Fitting a nanobody to a YhcG N-terminal domain

How does a binder grip a surface where greasy side chains are interspersed with charges? The site on this YhcG N-terminal domain-containing protein from Chromatiaceae combines helices bearing leucine, isoleucine and tryptophan with a charged loop and several glutamates. A binder has to cover the nonpolar parts without stranding the polar groups beside them.

Target sequence: MSEPNDLNDAPDRLLGELRGMITDAREQLAQTANAALTMLYWNLGSRLHREILGEKRAEYGTQIVAAVGRQLSGWLGSAFSEENLWRMIQFAEAFSSKPRRLTRR

Starting nanobody, 117 residues: QVQLVESGGGLVQAGGSLRLSCAASGITLSDAINAWYRQDPGKQRALVARIFMGGSIYYDDSVKGRFTISRDNAKNTVHLQMNSLKPEDTAVYYCNAFDYRASTHYWGQGTQVTVSS

Co-folded model of the target and the binder:
Amino acid sequence: MSEPNDLNDAPDRLLGELRGMITDAREQLAQTANAALTMLYWNLGSRLHREILGEKRAEYGTQIVAAVGRQLSGWLGSAFSEENLWRMIQFAEAFSSKPRRLTRR
Amino acid sequence: QVQLVESGGGLVQAGGSLRLSCAASGITLSDAINAWYRQDPGKQRALVARIFMGGSIYYDDSVKGRFTISRDNAKNTVHLQMNSLKPEDTAVYYCNAFDYRASTHYWGQGTQVTVSS
Repeated sequence: MSEPNDLNDAPDRLLGELRGMITDAREQLAQTANAALTMLYWNLGSRLHREILGEKRAEYGTQIVAAVGRQLSGWLGSAFSEENLWRMIQFAEAFSSKPRRLTRR
Repeated sequence: QVQLVESGGGLVQAGGSLRLSCAASGITLSDAINAWYRQDPGKQRALVARIFMGGSIYYDDSVKGRFTISRDNAKNTVHLQMNSLKPEDTAVYYCNAFDYRASTHYWGQGTQVTVSS
């Protein structure tokens, strides 16, 4: 049986509980979004790597990544610049199977 | 400013081996895509082998099992070990590096490989 609280404990305890619920939900959303972005970057890198791995013309394959980077960064922002697409290729190369969900912890 | 210098070419009998080396200055090869190409007189350069920044490797079907590309990050060199050489492997061999930060391909001067029957 819980002890009764004085008149000032209930609002503080309630606020703490509500703040915790909000913080936990925001953390879950952030973790889910991070996992989705990680999977996106792996998939983009993997697809680009496959496109250029066996390309016999030295400059053609790298020009594709440059052209795709210009178009995607113009549409979707600097996260998809040519340099970042190359980093996504490196990422996919380092993790030959799809990465699992990434968490902050 | 970037320079790639090939070495290790020469004349060898069929069935023999050679090891090509490419030394780089002004660029870090582990940050680049590296490749070996070869060229017969009057023909276009043909891809022999490629190694990506993370170490994934592609070989042309004509050299698989006989050639090995490798990179030595400490020495900033890339190598092509060529075993079981055939007269058809006779060509000028070129080192290539693509630096994605500069979006630029660099080429060496080429080294002659001649395989006698």

Nothing here is measured at the bench: all structures and all effects on binding are computed. Residues are numbered sequentially along each chain, not by an antibody scheme. Each variant is built on the running best, initially the starting nanobody, and compared with it.

1. Variant F52Y is predicted to lower affinity. The binder's F52, in CDR2, rests against the target's H49, I52, L53 and E93, whereas the tyrosine version cannot be placed reliably. The added hydroxyl may crowd this partly nonpolar patch or lack a hydrogen-bonding partner. F52 stays.

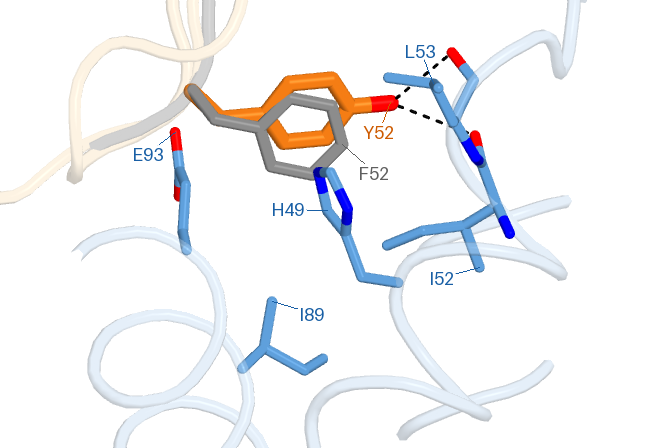
F52Y near the target's H49, I52, L53 and E93, with the old side chain gray, the new one orange and target residues blue. Here and below, any dashes link polar atoms that lie close in one sampled model; a bond that most other predictions lack is treated as absent in the text.

2. Should Y58F be made, recognition of the target is expected to continue essentially unaltered. Either ring at this CDR2 position lies against the target's L53 and G54, which suggests the hydroxyl contributes little. Elsewhere, the binder's H105 gains packing against the target's T62, and its W107 a hydrogen bond to E59, with no net benefit. The running best keeps Y58.

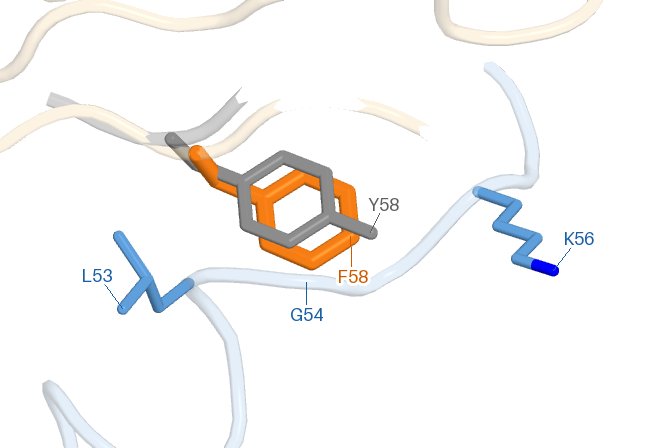
Y58F beside the target's L53, G54 and K56.

3. With the running best as the baseline, Y58R lowers predicted affinity. The ring that covered the target's L53 and G54 becomes a flexible, positively charged chain, and the binding pose turns uncertain. Arginine may cover that surface poorly, and the target's nearby K56 could repel it. The mutation is dropped.

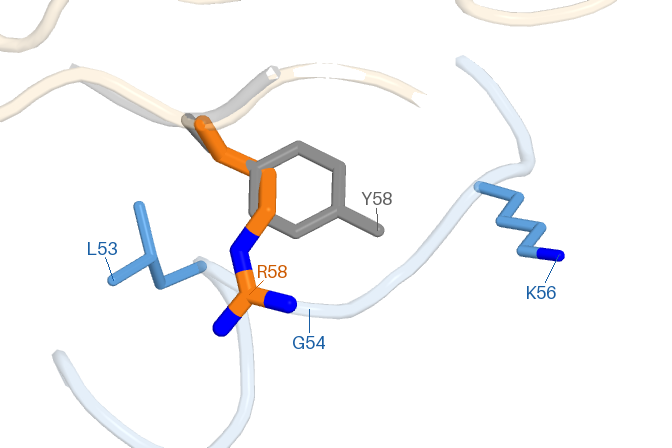
Y58R with the target's L53, G54 and K56.

4. As for H105D, the modelled binder ends up binding worse. In CDR3, H105 touches the target's A58 and E59 and hydrogen-bonds to T62 and the A58 backbone. Aspartate yields no dependable complex, plausibly because it offers less surface and brings a negative charge toward E59. H105 remains.

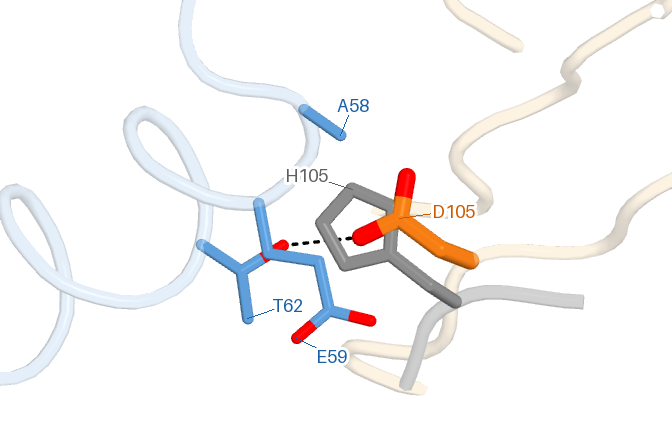
H105D next to the target's A58, E59 and T62.

5. The variant combining I33T and G55I is predicted to weaken binding severely. The binder's I33, in CDR1, leans on the target's W86, while the backbone of its G55, in CDR2, hydrogen-bonds to the target's E93. The double mutant has no trustworthy pose. Threonine could weaken the nonpolar contact, and isoleucine could strain a loop shaped around glycine, but the effects cannot be separated. Neither is kept.

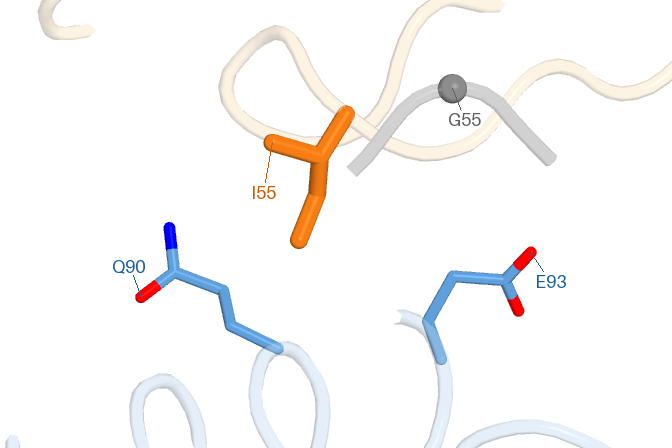
G55I near the target's Q90 and E93.

6. Should Y58N be made, predicted recognition deteriorates. The binder loses its ring against the target's L53 and G54, and its position becomes unclear. Asparagine is uncharged, so repulsion cannot account for every loss here. A flat, nonpolar face is the likelier requirement, since tyrosine and phenylalanine both supply one. Y58 stays for now.

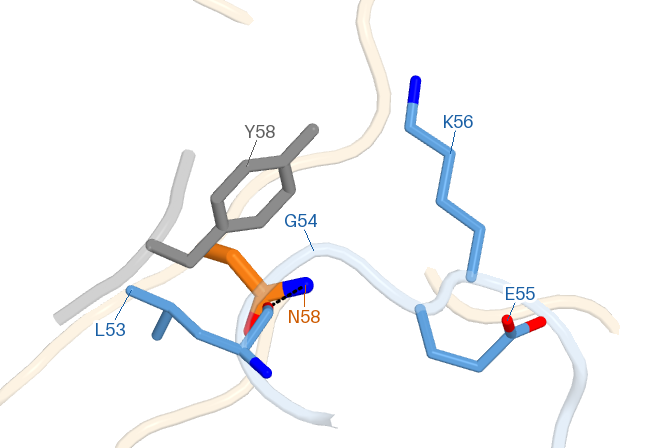
Y58N alongside the target's L53, G54, E55 and K56.

7. Against the running best, F98I keeps computed affinity near baseline. F98, in CDR3, packs against the target's T62 and W86, while isoleucine only grazes A58 and T62. Other changes may compensate: the binder's F52 reaches the target's I89, its M53 reaches W86, and its R101 leaves the like-charged R87, although its Y100 loses contact with E83. F98 is retained.

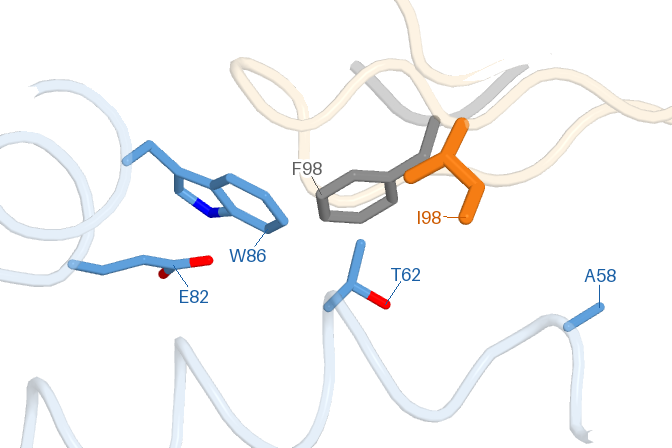
F98I among the target's A58, T62, E82 and W86.

8. As for F52Q, the binder is expected to bind far worse. A polar amide replaces the ring nestled against the target's H49, I52, L53 and E93, and no convincing pose emerges. Together with the tyrosine result, this suggests that polar groups are costly beside I52 and L53. The running best is unchanged.

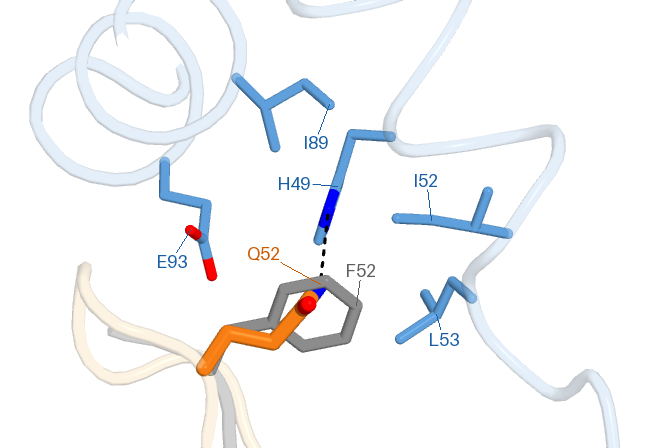
F52Q facing the target's H49, I52, L53, I89 and E93.

9. Variant Y100W comes out as affinity-enhancing in the prediction. Tyrosine at this CDR3 position contacts the target's E83 and W86, and tryptophan contacts W86 and Q90. Its broad, less polar ring system may make a better partner for the target's own tryptophan. This variant becomes the running best.

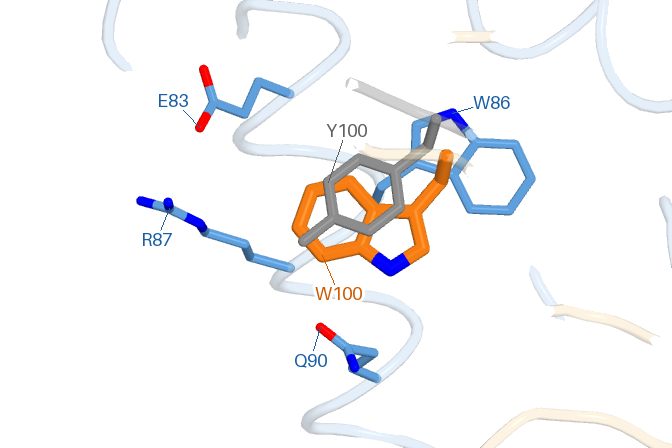
Y100W with the target's E83, W86, R87 and Q90.

10. Should W100N follow, modelled recognition declines. Asparagine still touches the target's W86 but no longer reaches Q90. The binder's R101 also moves away from the target's R87, yet that relief apparently cannot make up for losing the aromatic surface. W100 stays.

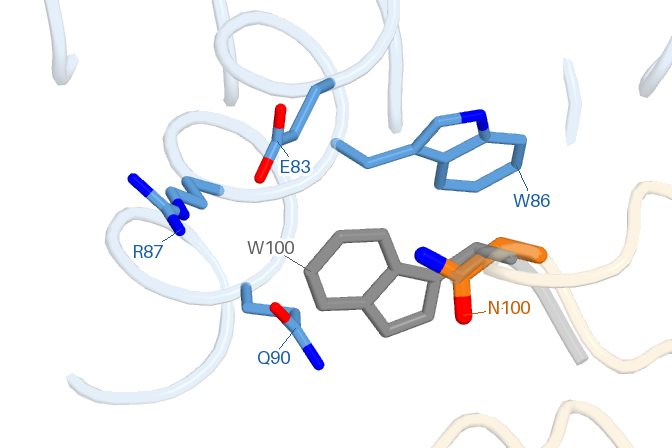
W100N with the target's E83, W86, R87 and Q90.

11. Relative to the running best, F52M and Y58F together raise predicted affinity. M52 keeps the contacts with the target's H49, I52 and L53 but gives up E93, and F58 still covers L53 and G54. The binder's R50 now also packs against L53, and its M53 against W86. Flexible, nonpolar methionine may settle well here, but it is never tested alone, and Y58F was neutral only in an earlier background, so the gain belongs to the pair. Both are carried forward.

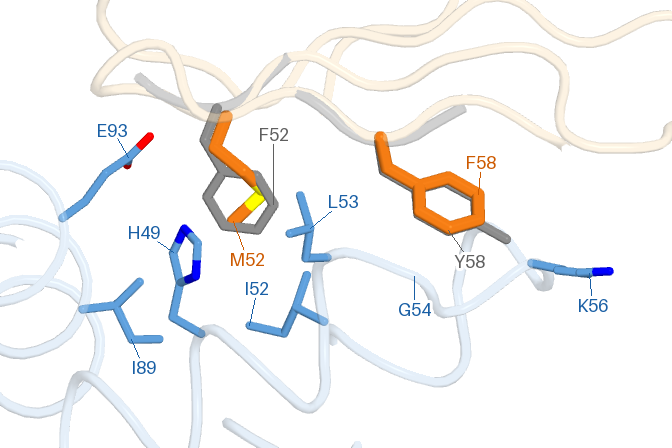
F52M and Y58F around the target's H49, I52, L53, G54 and E93.

12. As for R50L with F98L, the binder ends up with far weaker predicted binding. R50, in CDR2, hydrogen-bonds to the backbone of the target's L53 and E55 and lies against L53, while F98 contacts T62 and W86. With both leucines, the complex cannot be modelled with confidence. A leucine side chain cannot make arginine's hydrogen bonds, and position 98 tolerated isoleucine earlier, so R50L is a suspect, though it is not isolated. Both are discarded.

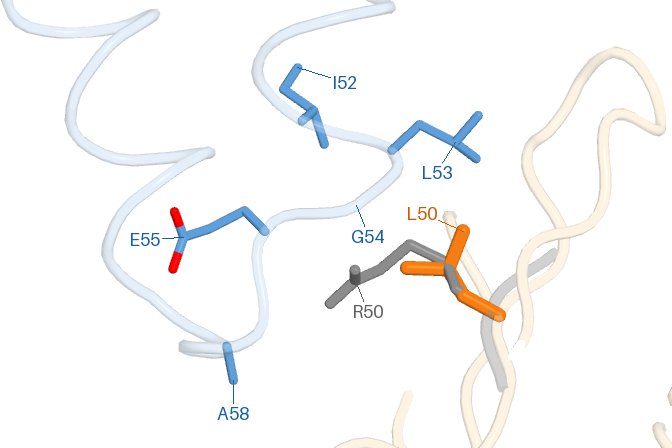
R50L, laid onto the earlier design's pose, near the target's I52, L53, G54 and E55.

13. Variant S103N is computed to be roughly affinity-preserving. The binder's S103, in CDR3, hydrogen-bonded to the target's E82 in the starting design but merely brushes it in the running best. Asparagine does the same, so the position seems peripheral. S103 is kept.

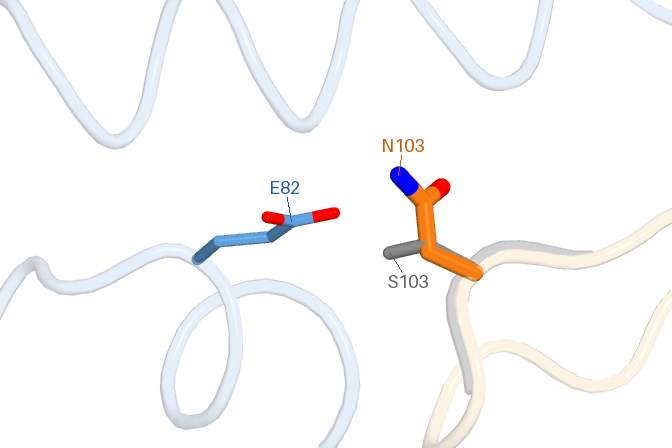
S103N beside the target's E82.

14. Should M52N be made, recognition is predicted to deteriorate sharply. Methionine lies against the target's H49, I52 and L53, whereas the short, polar asparagine leaves the binder without a credible pose. This echoes glutamine and supports the inference that the patch needs nonpolar cover. M52 remains.

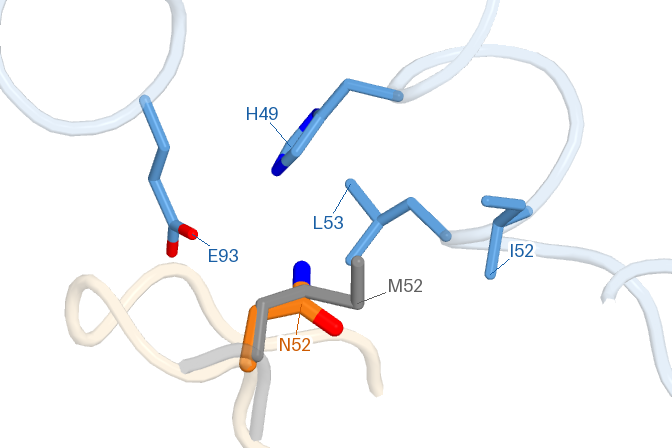
M52N, laid onto the earlier design's pose, near the target's H49, I52, L53 and E93.

15. With the running best as the baseline, W100F leaves expected affinity about level. In this background W100 contacts the target's E83, W86 and R87, and phenylalanine contacts W86 and Q90. The binder also gains hydrogen bonds from S103 to the target's E82 and from W107 to E59, plus packing of H105 against T62. These may offset the smaller ring, or a largely nonpolar aromatic face may simply be enough. W100 stays.

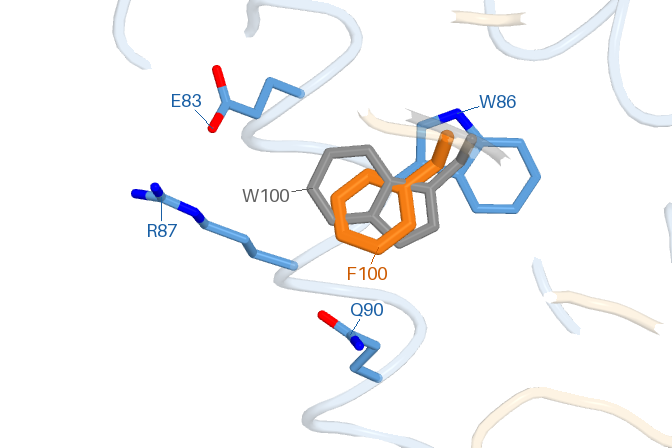
W100F with the target's E83, W86, R87 and Q90.

16. As for H105L, the binder ends up binding better in the model. Leucine gives up histidine's hydrogen bonds to the target's T62 and A58 backbone and instead packs against A58, E59 and T62, while the binder's W100 loses contact with R87. Given the aspartate result, nonpolar fit seems to matter more here than hydrogen bonding, which must compete with water. L105 joins the running best.

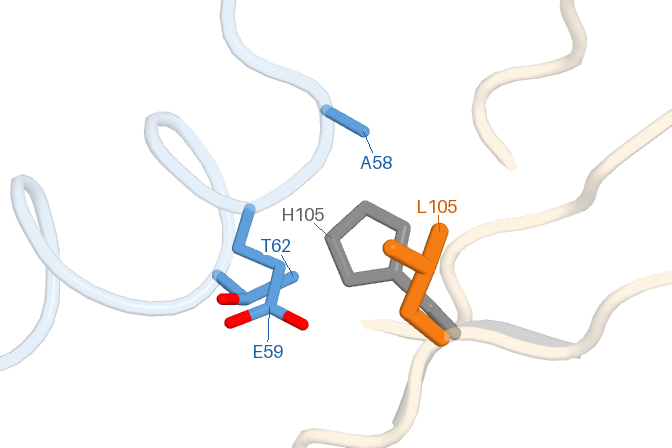
H105L against the target's A58, E59 and T62.

The best design overall carries F52M, Y58F, Y100W and H105L. It is predicted to bind far better than the starting nanobody, and its interface is modelled with confidence.

Final sequence: QVQLVESGGGLVQAGGSLRLSCAASGITLSDAINAWYRQDPGKQRALVARIMMGGSIFYDDSVKGRFTISRDNAKNTVHLQMNSLKPEDTAVYYCNAFDWRASTLYWGQGTQVTVSS

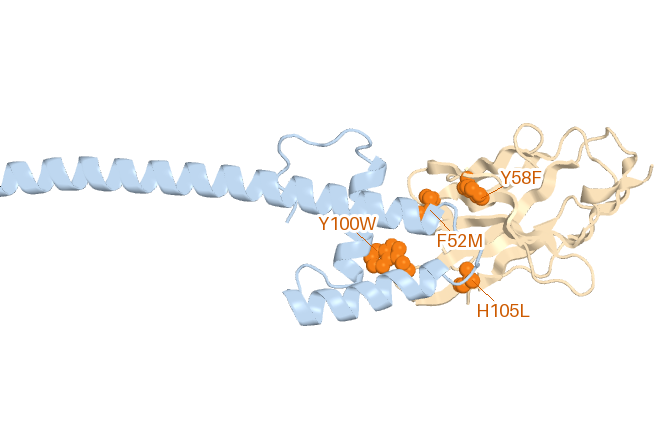
The whole final complex, with the target pale blue, the binder pale orange and side chains that differ from the start as orange spheres.

So what does this target want? The predictions favor nonpolar cover at several spots: methionine or phenylalanine at binder position 52 for the target's H49, I52 and L53; an aromatic ring at 58 for L53 and G54; tryptophan or phenylalanine at 100 for W86; and leucine at 105 for A58, E59 and T62. Binder positions 98 and 103 look more forgiving, accepting isoleucine and asparagine respectively.

A polar framework persists around those spots, though its parts are not tested individually. The binder's R50 and Y37 hydrogen-bond to the target's backbone, its D60 pairs with the target's K56, and its G54, G55 and S56 hold the target's E93. The predictions argue against tyrosine or amides at 52, arginine or asparagine at 58, asparagine at 100 and aspartate at 105, and against the pairs I33T with G55I and R50L with F98L.